The target was phosphoribosylpyrophosphate synthetase from Bacteroidota.

Target sequence: METKPSEMTTLSAVLEKLRHQHNDNEFTISKDGFATKGKFYKPEDLTIIKTYRFEGPSDPADSAIVYLIQANDGTMGYTMDAYGVYTTHEEVNYDDLIKQIPVQEREEQAIFHD

Starting minibinder: QTLFERRVDELKKAIEKVDFDDYESAKKFYEKNKKLLRLFFKDLGLSEQTINFLLSKMEKDIEELRKNGKKNGKKSKFFRLIRLFFPIPNQ

Predicted structure:
């Protein structure tokens, strides 16, 4: 069933969808991997199922990315980089860690335009 | 209507009244709605660490508006952060 385009193009809409699907565990960056609910996962223990990319209508630097993730223990969740929150840390590069995560299949990315 | 939906509606109404180029308007919005924003982020499932970061970034971006003022034709960092979570009518 079609959803309203403007409502599906916000970070809130995607996160709400993930919550309704019970996929709302947030994986946050940790030294050489990701953690959620007190458990640590190396990138090879995770799989990216789908990617949601958000770009602003006037400025591509206004971007956020949500990766839907499945862990090898069956835990489902996501990891998010909004407005470059992780790219300013010098010790651990978020992009390098994300690139190490196996991708099951690249699903259509939601690109929002005005 | 769920509690989450009411919080979203309340925040959307408040956001419609904000002058995103004006420090005092942005600061007033944040101070009035900080608790509601925290509850909204919690309802979305964000971790406490991410919520604390986002709120701190809002404070920093609002303070930057005070120090730097409006730049030629560019939207503030505060506006851009709010826009990620809420549709804002064309301005």
């Amino acid at each position: 069933m079609e959803t309203k385009p403007s409502e599906m193009t916000t970070l809130s809409a995607v996160l709400e969808k993930l919550r309704h699907q019970h996929n709302d565990n947030e994986f946050t960056i940790s030294k050489d991997g990701f953690a959620t609910k007190g458990k640590f996962y190396k990138p090879e223990d995770l799989t990216i199922i789908k990617t949601y990319r958000f770009e602003g209508p006037s400025d591509p630097a206004d971007s956020a990315i949500v990766y839907l993730i499945q862990a090898n223990d069956g835990t489902m969740g996501y990891t998010m980089d909004a407005y470059g929150v992780y790219t300013t840390h010098e010790e651990v590069n978020y992009d390098d860690l994300i690139k190490q995560i196996p991708v099951q299949e690249r699903e259509e990315q939601a690109i929002f335009h005005d | 209507q769920t509690l989450f939906e009411r919080r979203v509606d309340e925040l959307k109404k408040a956001i419609e009244k904000v002058d995103f180029d004006d420090y005092e308007s942005a600061k007033k919005f944040y101070e009035k709605n900080k608790k509601l924003l925290r509850l909204f982020f919690k309802d979305l499932g964000l971790s406490e660490q991410t919520i604390n970061f986002l709120l701190s970034k809002m404070e920093k971006d609002i303070e930057e508006l005070r120090k730097n003022g409006k730049k030629n034709g560019k939207k503030s960092k505060f506006f851009r952060l709010i826009r990620l979570f809420f549709p804002i009518p064309n301005q």

All structures and effects on binding described here were computed predictions, not measurements.

## Step 1

After Leu46→Ala/Thr50→Lys/Arg83→Lys/Phe85→Leu, the binder showed a large loss in predicted affinity relative to the starting design. Binder Leu46 had rested against target Leu15, Tyr78 and Met80, and Thr50 had hydrogen-bonded to target Glu26. Losing these anchors may have mattered, but the variant could not be placed reliably, and the starting sequence remained the working design.

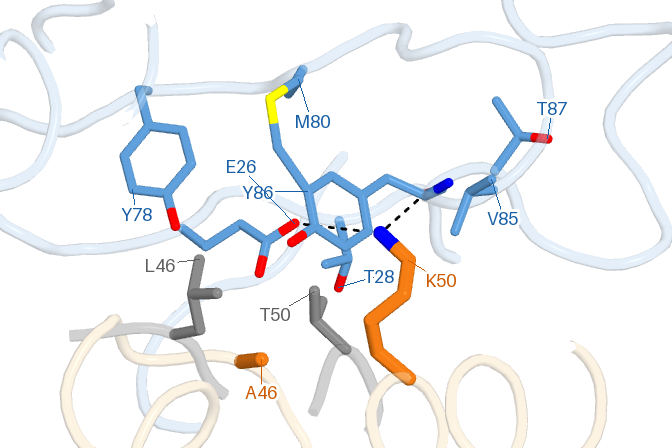
Thr50→Lys and Leu46→Ala near target Glu26, Tyr78 and Met80, with old side chains gray, new ones orange and target residues blue. Here and below, any dashes link polar atoms that lie close in one sampled model; a bond that most other predictions lack is treated as absent in the text.

## Step 2

With Lys57→Arg/Arg80→Asn/Arg83→Met/Phe85→Tyr in place, the binder was predicted to roughly match the working design. The binder's Arg80 and Arg83 gave up their salt bridges to the target's acidic loop. Instead, Asn80 hydrogen-bonded to target Ser58 and Asp62, and Met83 lay against target Pro57. The new contacts may have offset the lost ones, and nothing was carried forward.

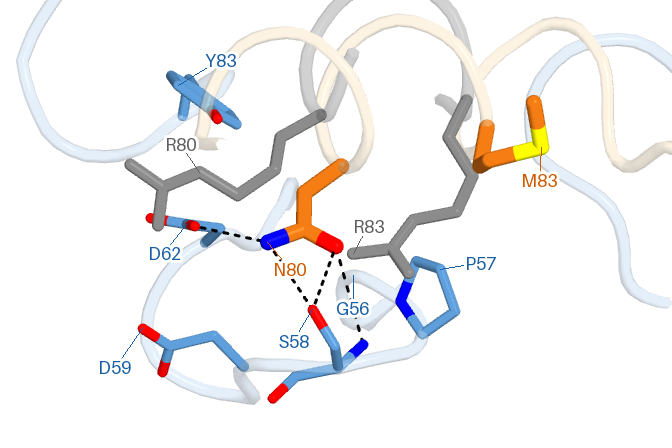
Arg80→Asn and Arg83→Met beside target Pro57, Ser58, Asp59 and Asp62.

## Step 3

Leu46→Ile/Phe53→Met/Lys77→Arg/Arg83→Lys was predicted to benefit binding, and this variant became the working design. Binder Arg77 formed a salt bridge with target Asp59, while Lys83 paired with target Asp114 in place of Asp62. Met53 reached target Tyr86 as well as Val85, and Ile46 kept target Leu15 and Met80 but lost Tyr78. More widely spread charge pairing may have helped, although no substitution was tested alone.

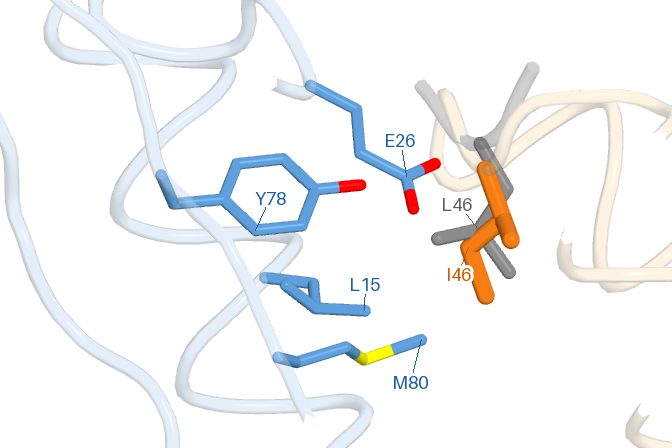
Leu46→Ile among target Leu15, Tyr78 and Met80.

## Step 4

What Ile46→Leu/Met53→Phe/Leu84→Ile/Pro87→Gly produced was weaker predicted binding, and it was set aside. The reversions at binder positions 46 and 53 cost contacts with target Leu15, Met80 and Tyr86. Ile84 kept the backbone hydrogen bond to target Leu11 but exchanged target Ala64 and Tyr83 for Ser63, suggesting poorer nonpolar coverage overall.

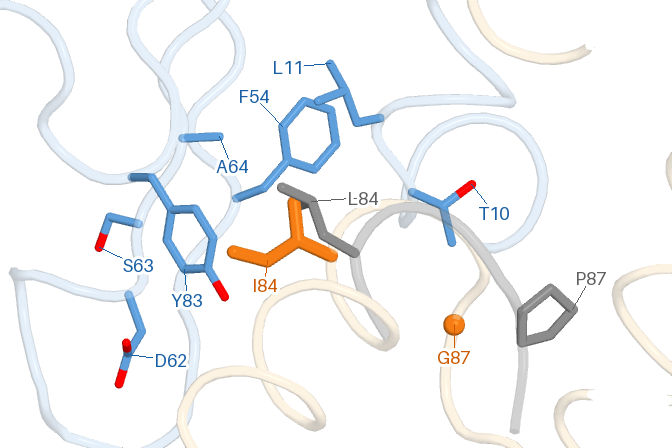
Leu84→Ile and Pro87→Gly near target Thr10, Leu11 and Phe54.

## Step 5

The Gln49→Lys/Phe85→Leu form was predicted to grip the target less tightly and was not kept. Binder position 49 was peripheral with either residue. Leu85 preserved the backbone hydrogen bond to target Ser12, but both it and Leu84 lost their packing against target Leu11, which pointed to the missing aromatic ring as a likely cause.

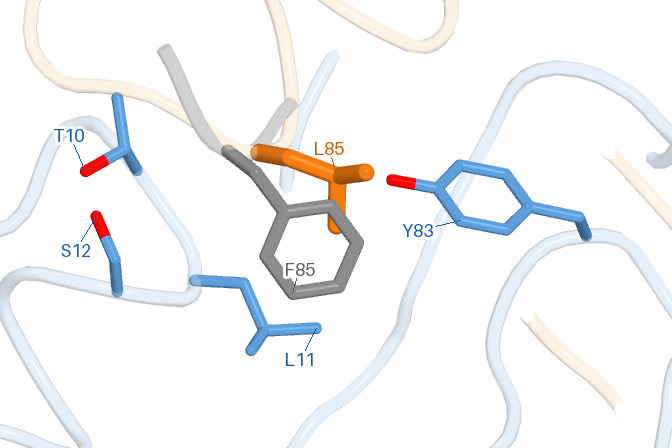
Phe85→Leu beside target Leu11 and Ser12.

## Step 6

After Asp43→Glu/Leu44→Ser/Gln49→Trp/Lys57→Met, computed affinity fell below that of the working design, which was retained. The backbone hydrogen bond from binder position 43 to target Arg19 disappeared, and the small Ser44 no longer covered target Ser12. New packing of Trp49 against target Ile29 and Tyr86 apparently did not compensate.

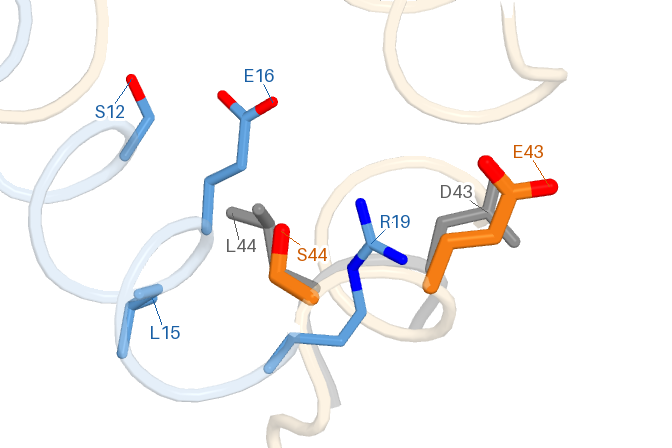
Leu44→Ser and Asp43→Glu facing target Ser12, Leu15 and Arg19.

## Step 7

With Ile46→Leu/Arg80→Lys/Lys83→Leu/Pro87→Phe in place, the modelled binder underperformed the working design and was dropped. Its Lys80 still paired with target Asp62, but uncharged Leu83 lost target His113 and the Asp114 salt bridge. Leu46 also let go of target Leu15, so both charge and packing may have contributed.

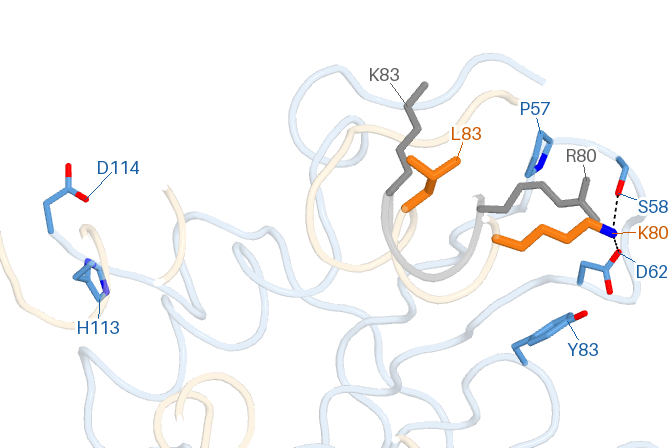
Arg80→Lys and Lys83→Leu near target Asp62, His113 and Asp114.

## Step 8

Ser47→Tyr/Lys60→Ala/Lys83→Tyr/Pro87→Gln was predicted to be detrimental to binding and was not adopted. Binder Ser47 had hydrogen-bonded to target Glu26 through both backbone and side chain. Tyr47 kept the backbone bond, but its more distant hydroxyl went to target Thr36. Tyr83 traded the salt bridge with target Asp114 for packing against Gly56 and Pro57. Either exchange could explain the decline.

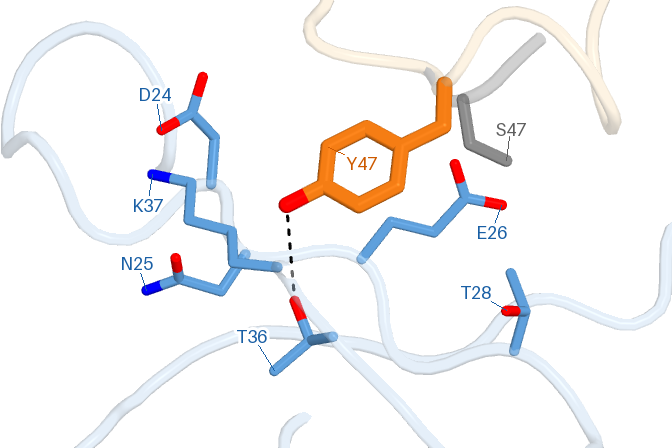
Ser47→Tyr near target Glu26 and Thr36.

## Step 9

What Leu44→Gln/Ile46→Tyr/Met53→Tyr/Phe85→Leu produced was far weaker predicted binding, so the working design stood. All the replaced binder residues had made nonpolar contacts, variously with target Leu11, Leu15, Met80 and Val85. Added polarity and altered shape may have spoiled that fit, but no dependable complex emerged to show how.

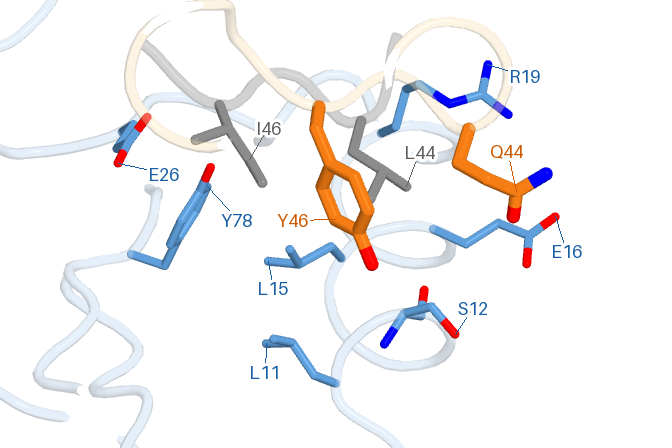
Ile46→Tyr and Leu44→Gln near target Ser12, Leu15 and Tyr78.

## Step 10

The Asp43→Gln/Thr50→Ile/Leu54→Trp/Phe86→Tyr form was expected to grip far less tightly and was discarded. Isoleucine lacks the hydroxyl through which binder Thr50 had bonded to target Glu26 and Tyr86, and Trp54 may have crowded the target surface near Met80. With the variant's position uncertain, both explanations remained tentative.

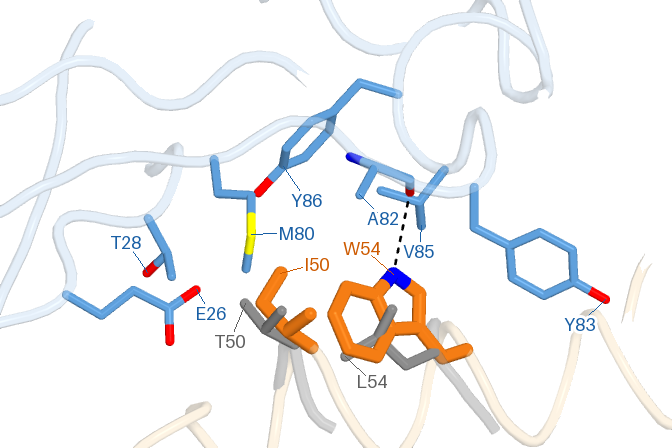
Thr50→Ile and Leu54→Trp near target Glu26, Met80 and Tyr86.

## Step 11

After Phe4→Lys/Leu44→Trp/Leu84→Tyr/Phe85→Val, predicted affinity dropped sharply, leaving the working design unchanged. Binder Lys4 brought a positive charge close to target Arg19. Tyr84 kept its backbone bond to target Leu11, but its side chain turned to target Glu55, abandoning Leu11, Phe54, Ala64 and Tyr83. Repulsion and lost hydrophobic burial were both plausible causes.

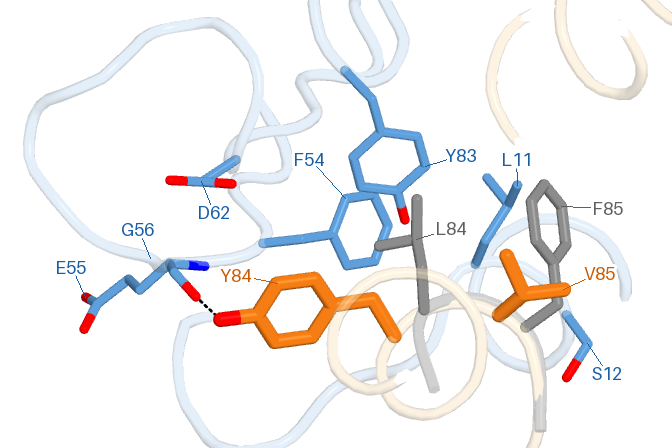
Leu84→Tyr and Phe85→Val near target Leu11, Phe54 and Glu55.

## Step 12

With Glu10→Lys/Phe85→Trp in place, the binder about equalled the working design in predicted affinity and did not replace it. Binder position 10 made no lasting contact. The larger ring of Trp85 spread from target Leu11 onto Ser12, Leu15 and Met80 and hydrogen-bonded to target Tyr83. Binder Leu84, however, lost its packing against target Leu11 and Phe54, perhaps cancelling the gain.

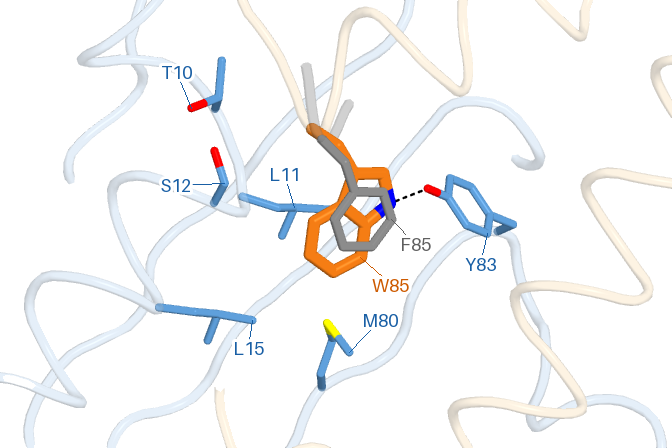
Phe85→Trp among target Leu11, Leu15, Met80 and Tyr83.

## Step 13

Asp43→Gln/Leu44→Glu/Ile46→Glu/Lys83→Arg was computed to be highly detrimental to binding and was rejected. No trustworthy bound arrangement was found. Binder Leu44 and Ile46 had both covered target Leu15, and burying carboxylates against that nonpolar side chain would probably be costly.

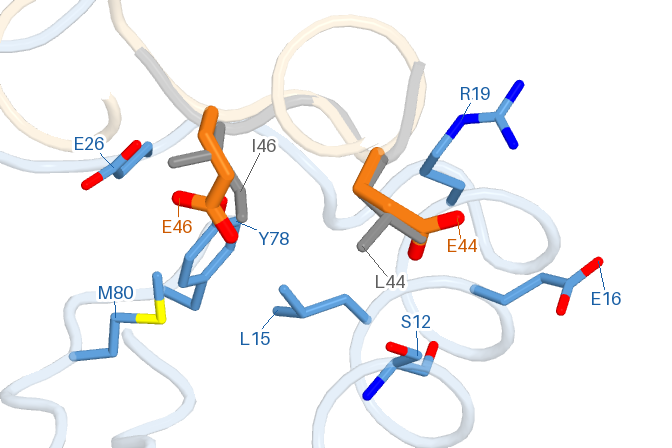
Ile46→Glu and Leu44→Glu, laid onto the working design's pose, near target Leu15, Glu16 and Glu26.

## Step 14

What Leu3→Ile/Phe4→Tyr/Leu39→Asp/Phe85→Trp produced was tighter predicted binding, and all were carried forward. Binder Trp85 again covered target Leu11, Ser12, Leu15 and Met80, while Tyr4 touched target Arg19 in addition to Glu16. Ile3 and Asp39 had no persistent partners on the target. Since Trp85 had brought no net gain in step 12, its accompanying substitutions probably mattered.

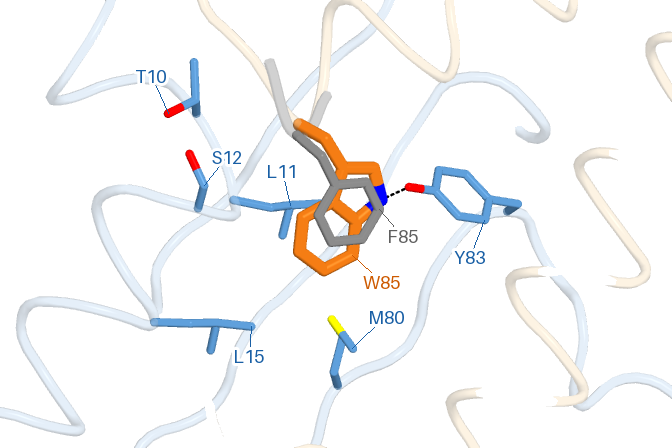
Phe85→Trp against target Leu11, Ser12, Leu15 and Met80.

## Step 15

The Leu54→Lys/Arg77→Ser/Trp85→Phe/Phe86→Tyr form was predicted to hold the target much less tightly and was abandoned. It removed binder Arg77, which had paired with target Asp59 and Asp62, shrank the ring at position 85 and introduced a charge near target Met80. Without a reliable complex, these possible causes could not be ranked.

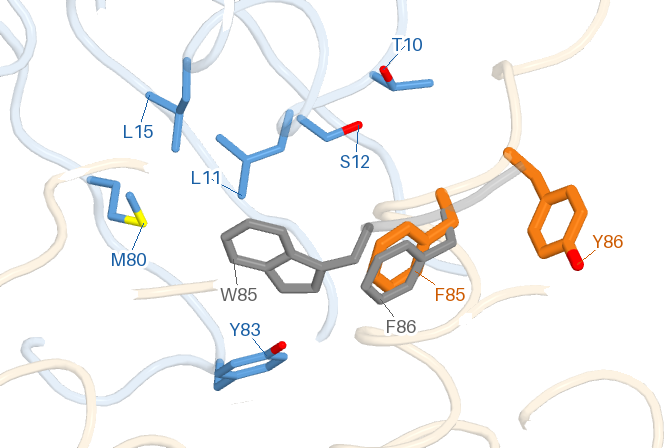
Trp85→Phe and Phe86→Tyr near target Thr10, Leu11 and Met80.

## Step 16

After Lys57→Gly/Leu81→Ile, the binder showed a gain in predicted affinity and became the working design. Its Gly57 gave up contact with target Tyr83, whereas Ile81 maintained it. Binder Arg77 gained a hydrogen bond to that tyrosine's backbone, and Tyr4 reached target Ser12. The interface may have resettled, but contacts at the substituted positions did not explain the gain.

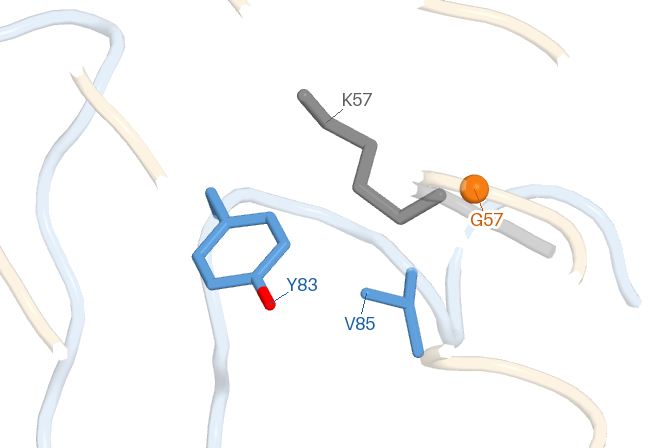
Lys57→Gly near target Tyr83 and Val85.

## The final design

The design from step 16 was the best overall and was predicted to bind far better than the start. It combined the substitutions of steps 3, 14 and 16.

Final sequence: QTIYERRVDELKKAIEKVDFDDYESAKKFYEKNKKLLRDFFKDLGISEQTINMLLSGMEKDIEELRKNGKKNGKKSRFFRIIKLWFPIPNQ

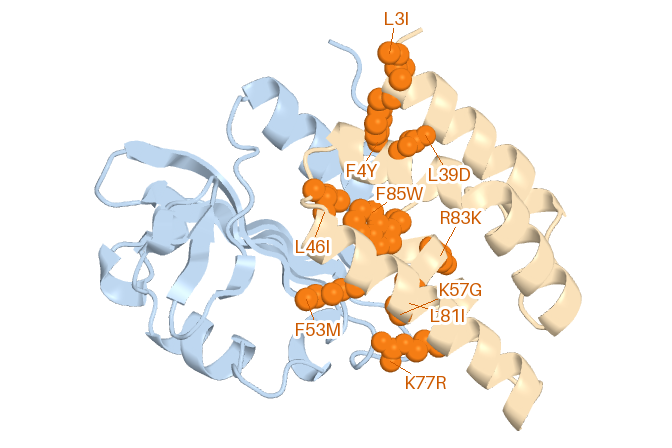
The final complex, with the target pale blue, the binder pale orange and side chains that differ from the start as orange spheres.

The predictions favored a binder that covered the target's nonpolar surface closely. Leu44 and Ile46 supplied aliphatic side chains for target Leu15, Trp85 a large ring spanning target Leu11 and Met80, and Leu84 a fit against target Phe54 and Tyr83. The backbone at binder positions 84 and 85 bonded to target Leu11 and Ser12. Aromatic Tyr4, against target Glu16, and flexible Met53, against target Tyr86, extended the interface.

For polar contacts, they favored small hydroxyl side chains at binder positions 47 and 50 for target Glu26, positive charges at 77 and 80 for target Asp59 and Asp62, and lysine at 83 near target Asp114. Neutral Asn80 and Met83 were tolerated in one variant. The predictions went against variants with polar or charged residues at binder positions 44 and 46, lysine at 4, small side chains at 85, or replacements for Thr50, Leu54 or Leu84. Because substitutions always came in groups, each preference remained an inference.